Designing a minibinder for the copper chaperone CopZ

How does a binder grip a surface made of charged side chains and exposed backbone? This site on CopZ, a bacterial copper chaperone from the Terrabacteria group, combines an acidic patch, an arginine, a histidine and glycine-containing loops. Polar groups that lose their water on binding need new partners, and glycine offers no side chain to hold.

Target sequence: MTTKTLNVQGMSCSHCVQAIERALKGIAGVSAVHVDLAKGTVTVTYDEASVGEAQLKEAIEEAGYDVV

Starting minibinder, 93 residues: SEIEVIRQAAQLLKQLAQNGDLDEVYDAFAALQKKYKDDDVIYRLLHNMLDLIEDLRELRNGGGDSAEIRSLLKHAERIIRRLIRRIAREQQQ

Predicted complex (target, then binder):
Amino acid sequence: MTTKTLNVQGMSCSHCVQAIERALKGIAGVSAVHVDLAKGTVTVTYDEASVGEAQLKEAIEEAGYDVV
Amino acid sequence: SEIEVIRQAAQLLKQLAQNGDLDEVYDAFAALQKKYKDDDVIYRLLHNMLDLIEDLRELRNGGGDSAEIRSLLKHAERIIRRLIRRIAREQQQ
């Protein structure tokens, strides 16, 4: 298990949290997701043998957000 | 073309987001999703669009203000850009 914090642009409302959580929790190997609206960060705990950082970024971007 | 259909649906979504009937826009994206069930990226983008339209309905029904609706529309525009870019890339082959 590893934990990574991603900087995400455009998170301004509670629906943003739900959208990102849905996108990331749908990935096998993701165990926890925390979204910090004030900081614009998404912290993900995941099995790095099963899931790559690129896959996490892709899921966030497919939900309509930009990872910096 | 499908890119034109997507642009028309996106324009309609923008026009109707505050107080319009979203069923026709939803159905347009749902039909596209069925067509692209064999492309995982396009399928997921369209799934996210459908979820966003439902979030928009819930926001309107819950008394959400215009700024919150505009925020959701910005995310919809990002999904639309990625969708169009993906489809255009495949048409270059």
């Amino acid at each position: 298990m590893t934990t990574k914090t991603l900087n995400v642009q455009g998170m301004s409302c509670s629906h943003c949290v739900q959208a990102i959580e849905r996108a990331l929790k749908g990935i096998a190997g993701v165990s926890a997701v925390h979204v910090d609206l004030a900081k614009g960060t998404v912290t993900v705990t995941y099995d790095e043998a099963s899931v790559g950082e690129a896959q996490l970024k892709e899921a966030i971007e497919e939900a309509g957000y930009d990872v910096v | 073309s499908e890119i034109e259909v997507i642009r028309q649906a996106a324009q309609l979504l923008k026009q109707l987001a505050q107080n319009g009937d979203l069923d026709e826009v939803y159905d347009a994206f749902a039909a596209l999703q069925k067509k692209y069930k064999d492309d995982d990226v396009i399928y997921r983008l369209l799934h996210n669009m459908l979820d966003l339209i439902e979030d928009l309905r819930e926001l309107r029904n819950g008394g959400g203000d215009s700024a919150e609706i505009r925020s959701l529309l910005k995310h919809a525009e990002r999904i639309i850009r990625r969708l169009i870019r993906r489809i255009a890339r495949e048409q270059q082959q």

Every structure and binding outcome here is computed by a predictive model, not measured. Mutations are always in the binder, and each round is compared with the baseline, the best design so far.

Round 1. What do p.Asp55Val, p.Arg78His and p.Ile79Met do to the starting design? Prediction: They are expected to diminish binding greatly. In the baseline, Asp55 on helix 3 forms a salt bridge with target Arg22. On helix 4, Arg78 pairs with target Asp66, and Ile79 rests against target Ala63 and Gly64. The variant cannot be placed reliably, so the loss of these charge pairs is only a likely cause.

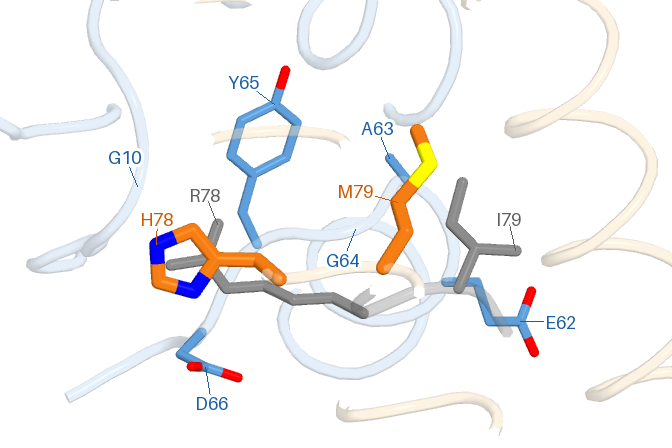
The p.Arg78His and p.Ile79Met mutations near target Ala63, Gly64 and Asp66, with old side chains gray, new ones orange and target residues blue. These views use one predicted model apiece and draw its polar contacts as dashes; the text counts only contacts that most of the models share.

Round 2. How does a design with p.Leu45Arg, p.Ser71Asn and p.Ile79Tyr fare? Prediction: It comes out far behind. Baseline Leu45 lies against target Glu62, and Ser71 hydrogen-bonds to target Ser12. No dependable complex emerges, though tyrosine may be too bulky for the place Ile79 occupies.

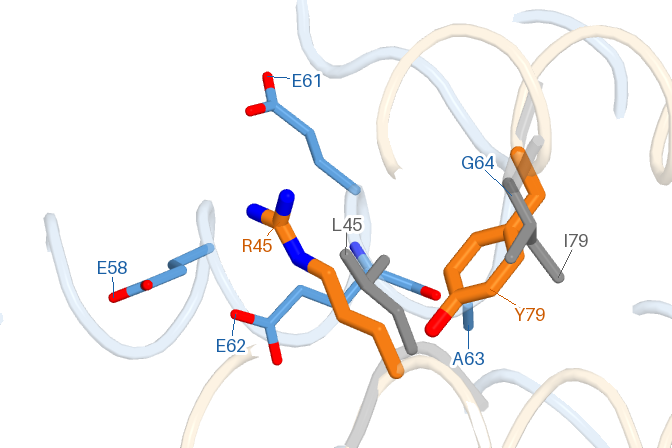
The p.Ile79Tyr and p.Leu45Arg mutations overlaid on the baseline pose, near target Glu62, Ala63 and Gly64.

Round 3. What follows from p.Asp55Gln, p.Leu72Glu and p.Arg82Lys? Prediction: This is expected to be a much weaker binder. Its position on the target is uncertain. Glutamine removes the charge facing target Arg22, glutamate adds one where leucine grazes target His15, and lysine may alter the salt bridge to target Glu61.

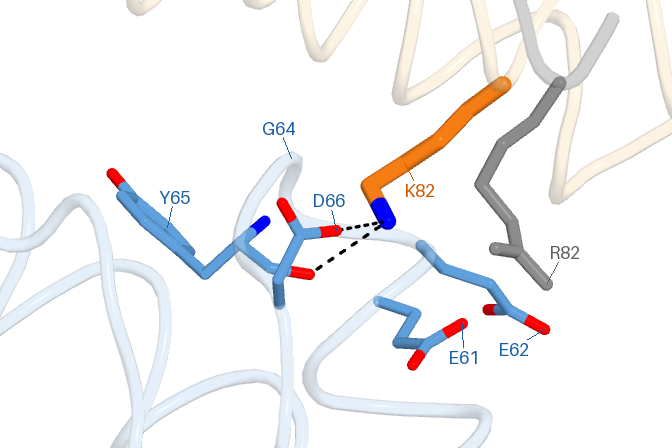
The p.Arg82Lys mutation with target Glu61, Glu62 and Asp66.

Round 4. What is the effect of p.Val41Ser, p.Leu45Met and p.Ser71Ala? Prediction: The set is predicted to boost binding and joins the baseline. Val41 hardly reaches target Glu62, whereas Ser41 hydrogen-bonds to it, and Met45 keeps leucine's contact with the same glutamate. Ala71 gives up the hydrogen bond to target Ser12. The new hydroxyl-to-carboxylate bond may outweigh that loss, but no mutation is tested alone.

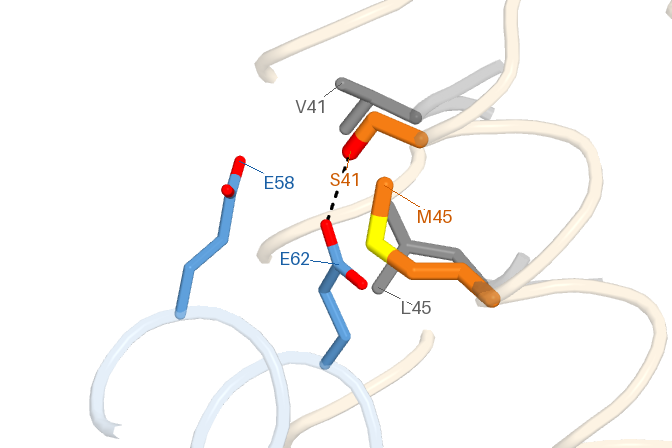
The p.Val41Ser and p.Leu45Met mutations with target Glu58 and Glu62.

Round 5. Where do p.Ala71Asn, p.His75Phe and p.Arg82Glu leave the design? Prediction: It falls far behind, with no trustworthy bound structure. Baseline His75 hydrogen-bonds to the backbone of target Gly10 and Gly64, which a phenylalanine side chain cannot do. Glu82 would also bring a like charge toward target Glu61.

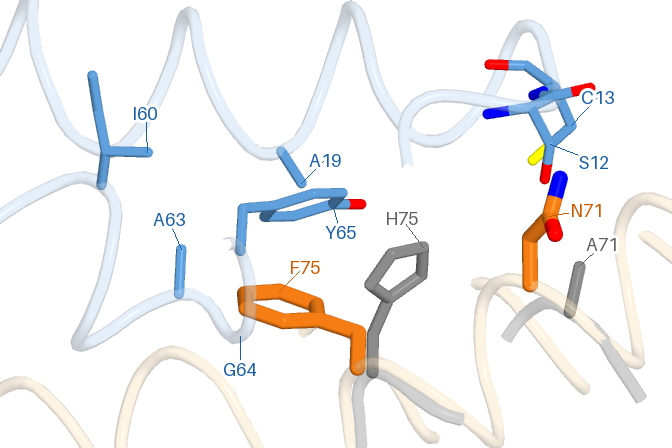
The p.His75Phe and p.Ala71Asn mutations overlaid on the baseline pose, near target Ser12, Gly64 and Tyr65.

Round 6. What happens with p.Ser41Trp, p.Leu72Ala and p.Arg82Pro? Prediction: Computed binding diminishes sharply. The new contacts are uncertain, but the mutations remove the hydroxyl bonded to target Glu62 and the charge paired with target Glu61. Proline may also distort helix 4.

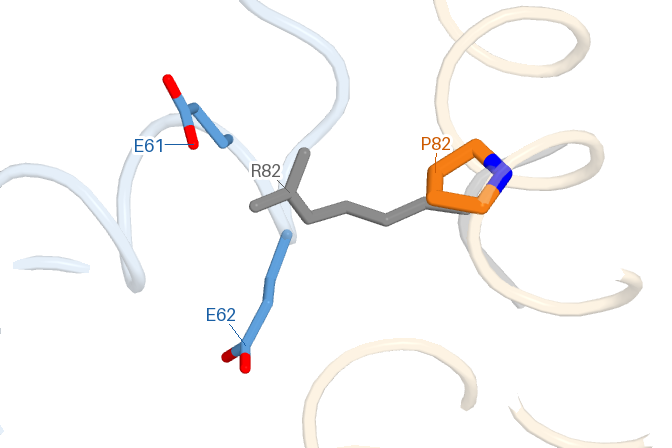
The p.Arg82Pro mutation overlaid on the baseline pose, near target Glu61 and Glu62.

Round 7. How do p.Leu59Arg, p.Arg78Lys and p.Arg82Lys compare with the baseline? Prediction: They come out far behind. Arg59 trades leucine's contact with target His15 for hydrogen bonds to target Ser14 and Gln18. Lys78 leaves target Asp66 for the backbone of target Gly10, while Lys82 bridges target Glu61 and Asp66. Binder His75 switches its hydrogen bonds from the target glycines to target His15 and Ala63. The new bonds apparently do not repay the rearrangement.

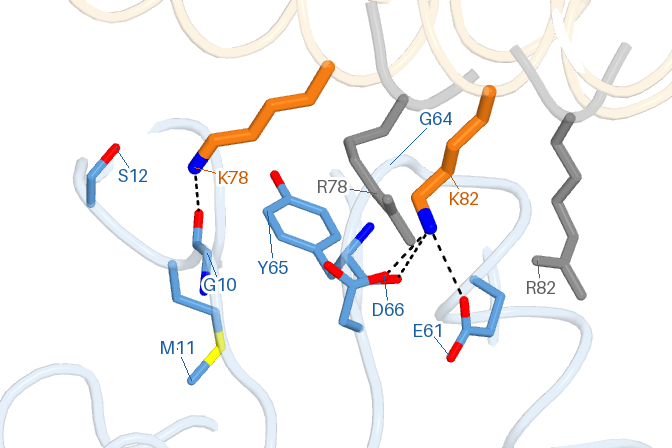
The p.Arg82Lys and p.Arg78Lys mutations with target Gly10, Glu61 and Asp66.

Round 8. What comes of p.Asn48Asp, p.Arg78Gln and p.Arg82Gln? Prediction: A far weaker binder is expected, and no clear binding mode appears. Baseline Asn48 hydrogen-bonds to the backbone of target Glu62, and the arginines pair with target Asp66 and Glu61. All three mutations make the binder more negative, which probably suits this acidic patch poorly.

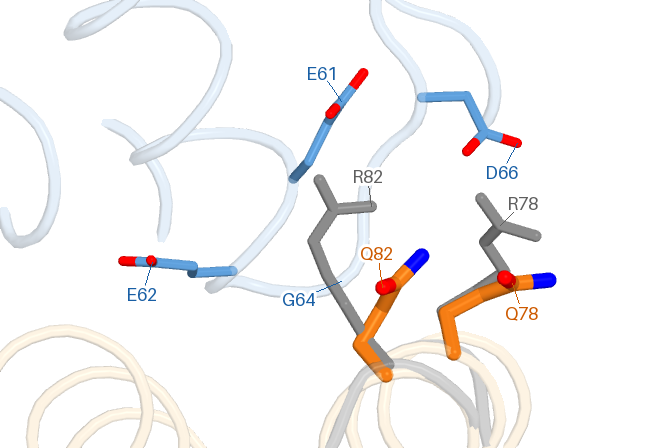
The p.Arg78Gln and p.Arg82Gln mutations overlaid on the baseline pose, near target Glu61 and Asp66.

Round 9. How does the design respond to p.His47Gly, p.Asp51Trp and p.Glu90Leu? Prediction: It comes out ahead, and all three are carried forward. Trp51 loses aspartate's salt bridge to target Arg22 but still lies against it, and Arg82 gains contact with target Glu62. Positions 47 and 90 have no consistent target contact before or after. An aromatic ring against arginine is a plausible source of the gain, although indirect effects of the other mutations remain possible.

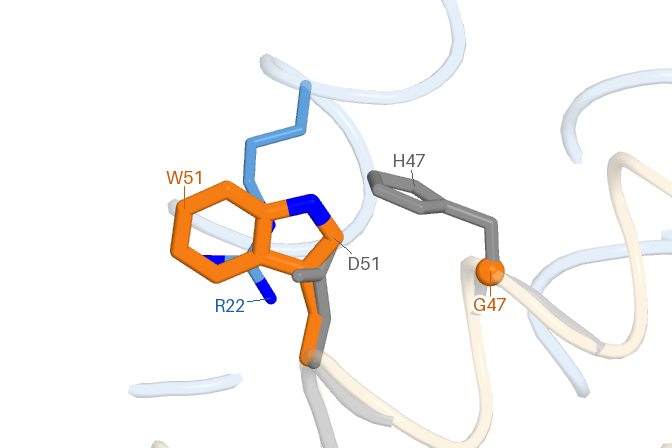
The p.Asp51Trp and p.His47Gly mutations with target Arg22.

Round 10. What do p.Ser41Ala, p.Met45Tyr and p.Trp51Gln bring? Prediction: They are predicted to diminish binding greatly. Ala41 loses the hydrogen bond to target Glu62. Tyr45 still touches that glutamate, and Gln51 still touches target Arg22. Losing the serine hydroxyl and the tryptophan ring may cost more than is gained elsewhere, such as a bond from Arg82 to the backbone of target Glu61.

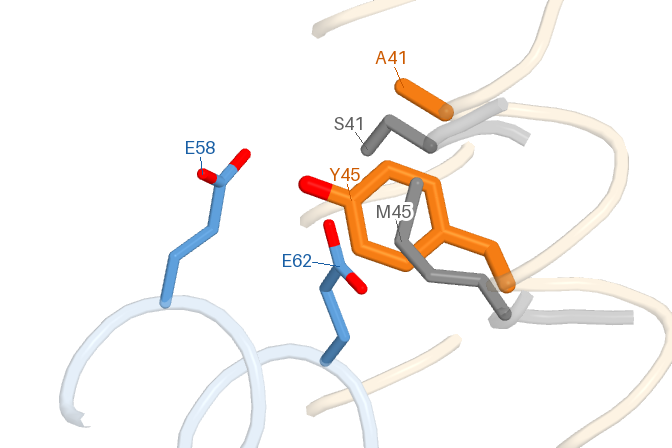
The p.Met45Tyr and p.Ser41Ala mutations with target Glu58 and Glu62.

Round 11. What about p.Ser41Arg, p.Trp51Glu and p.Ala71Leu? Prediction: The variant lands far behind. Arg41 exchanges the bond to target Glu62 for a salt bridge with target Glu58, and Glu51 pairs with target Arg22. Leu71, like alanine, only brushes target Ser12, while Arg82 gains target Asp66 and loses target Glu62. Exposed salt bridges may be worth little here, since water competes for both partners.

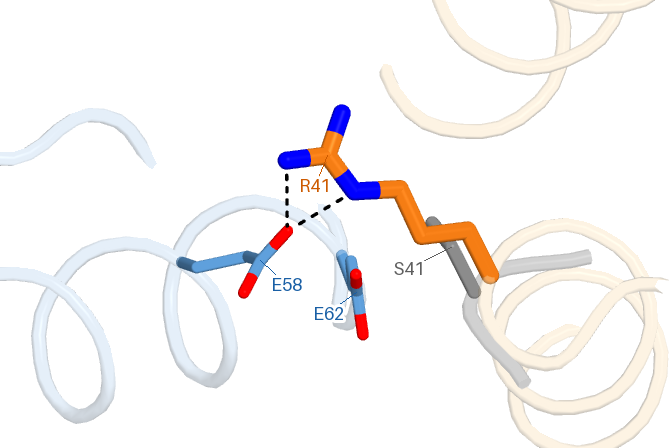
The p.Ser41Arg mutation with target Glu58 and Glu62.

Round 12. How do p.Glu68Asp, p.Leu72Arg and p.Ile79Thr affect binding? Prediction: It is expected to be much weaker. In the baseline, Leu72 sits against target His15, and Ile79 against target Ala63 and Gly64. Charged or polar replacements may spoil this packing, but the modelled complex is too uncertain to tell.

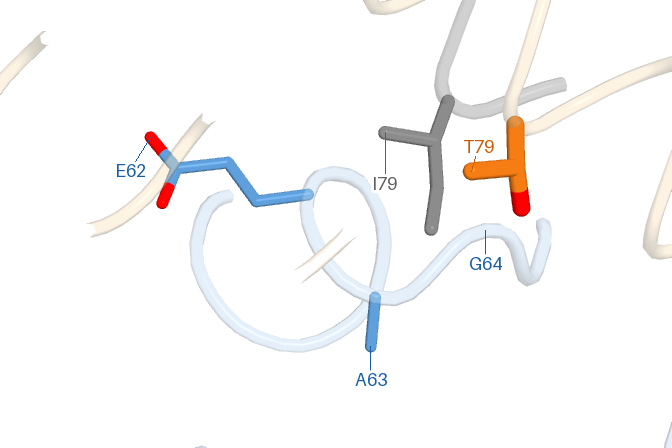
The p.Ile79Thr mutation with target Glu62, Ala63 and Gly64.

Round 13. What results from p.Glu58Gln, p.Leu72Ile and p.Arg78Lys? Prediction: This is expected to be a stronger binder and becomes the baseline. Ile72 stays against target His15, and Lys78 preserves arginine's contact with target Gly64 and salt bridge to target Asp66. Binder position 58 loses a faint contact with target Gln18, while Glu68 settles against target Cys13. These small shifts do not clearly explain the gain.

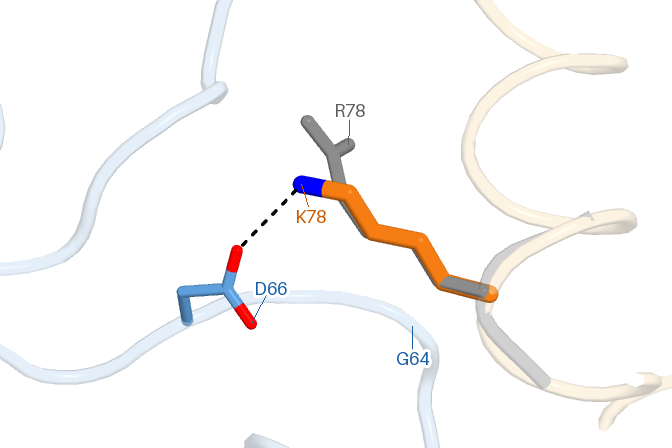
The p.Arg78Lys mutation with target Gly64 and Asp66.

Round 14. Where does a variant with p.Leu13Lys, p.His75Gln and p.Lys78Arg stand? Prediction: It comes out behind. Gln75 hydrogen-bonds to target His15, Tyr65 and the Ala63 backbone, replacing histidine's bonds to target Gly10 and Gly64. Arg78 bonds to the backbone of target Gly64 but lacks the bridge to target Asp66. Binder position 13, on helix 1, makes no lasting target contact either way.

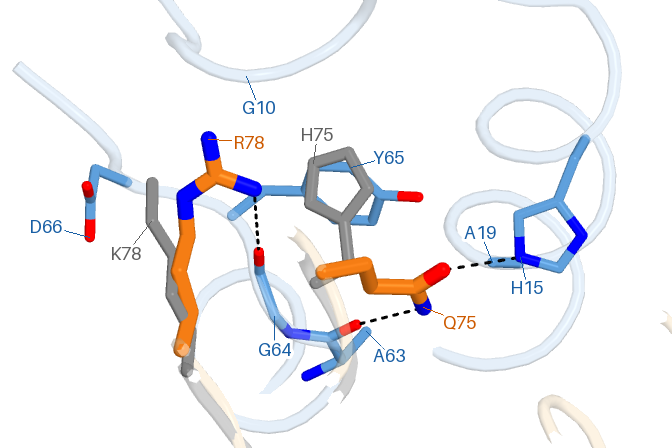
The p.His75Gln and p.Lys78Arg mutations with target Gly10, His15, Gly64 and Asp66.

Round 15. What if p.His75Gln and p.Lys78Arg come with p.Arg60Lys instead? Prediction: Modelled binding again diminishes. Gln75 makes the same exchange, Arg78 again misses target Asp66, and binder position 60 stays out of steady contact. The repeat implicates the shared pair. Since Arg78 does reach target Asp66 in earlier baselines carrying His75, glutamine may be unsettling its neighbor.

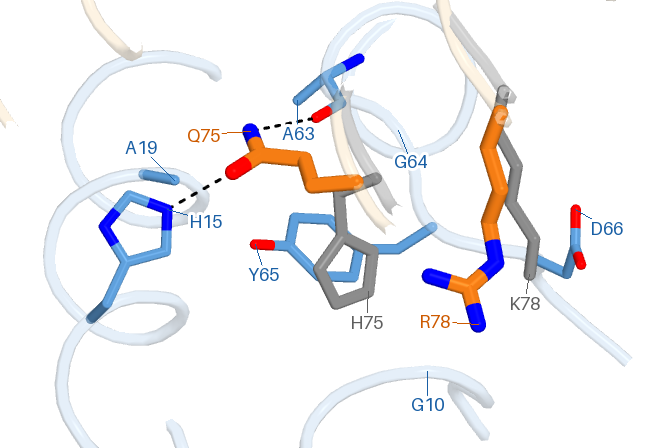
The p.His75Gln and p.Lys78Arg mutations with target His15, Ala63, Tyr65 and Asp66.

Round 16. What do p.Ile72Thr, p.His75Ser and p.Ile79Thr do together? Prediction: They put the design far behind. Thr72 still meets target His15, Ser75 bonds to target Tyr65 instead of the glycines, and Thr79 replaces isoleucine's packing with bonds to the backbone of target Glu62 and Gly64. These smaller polar side chains probably fill the interface less well.

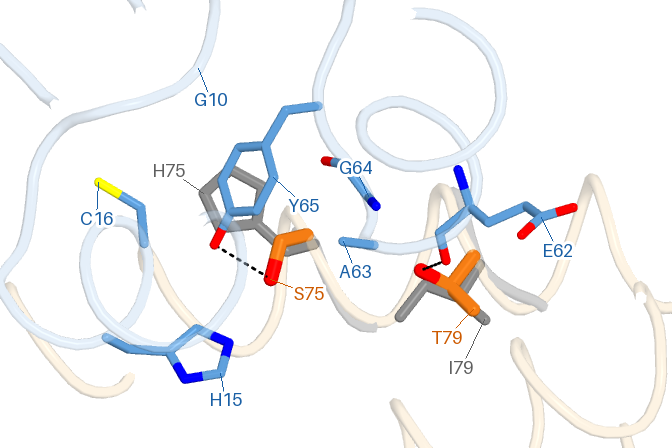
The p.His75Ser and p.Ile79Thr mutations with target Gly10, Glu62, Gly64 and Tyr65.

Round 17. How do p.Asp55Tyr, p.Glu68Arg and p.Ile72Phe turn out? Prediction: A large drop in binding is computed. Tyr55 gives up the bridge to target Arg22 and leans on target His15, which Phe72 no longer holds. Arg68 keeps a bond to target Ser14 but loses target Cys13. Asn48 and Trp51 gain contacts, yet His75 loses its bonds to the target glycines, suggesting that the larger side chains shift the fit.

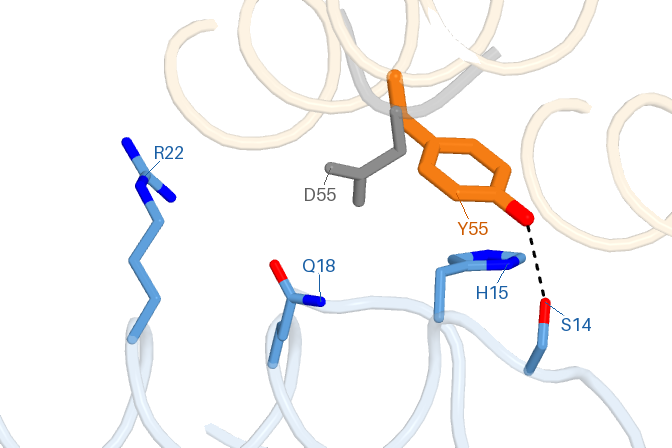
The p.Asp55Tyr mutation with target His15, Gln18 and Arg22.

The best design is that of round 13, which also carries the mutations of rounds 4 and 9. It comes out far ahead of the start in the prediction, and its interface is modelled with confidence.

Final sequence: SEIEVIRQAAQLLKQLAQNGDLDEVYDAFAALQKKYKDDDSIYRMLGNMLWLIEDLRQLRNGGGDSAEIRAILKHAEKIIRRLIRRIARLQQQ

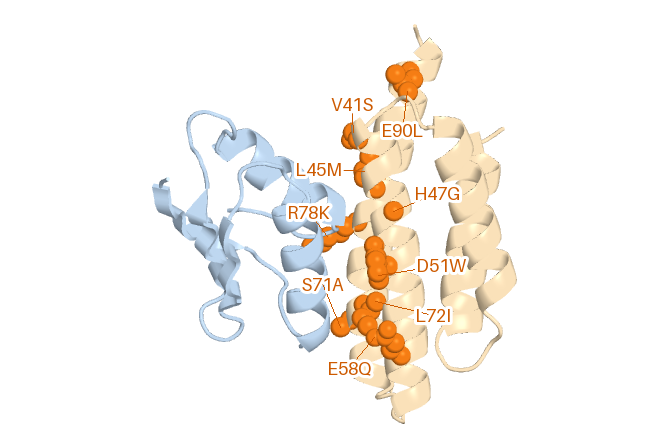
The whole final complex, with the target pale blue, the binder pale orange and side chains that differ from the start as orange spheres.

What does CopZ want from a binder? Because the mutations come in groups, preferences at single positions are inferences. On helix 4, the predictions favor His75 bonded to the backbone of target Gly10 and Gly64, flanked by aliphatic side chains: Ile72 on target His15, and Ile79 on target Ala63 and Gly64. Around these, they favor Lys78 and Arg82 facing target Asp66 and Glu61, a small residue at 71, and Glu68 beside target Cys13 and Ser14.

On helix 3, they favor surrounding target Glu62 with hydrogen-bonding Ser41 and Asn48, positive Arg44 and nonpolar Met45. Aromatic Trp51 and acidic Asp55 meet target Arg22, and Leu59 covers target His15. The predictions disfavor sets that replace or displace His75, put polar or aromatic residues at 72 or 79, remove the acid at 55, or strip positive charge from opposite the acidic patch. Extra hydrogen bonds or salt bridges do not by themselves signal better predicted binding.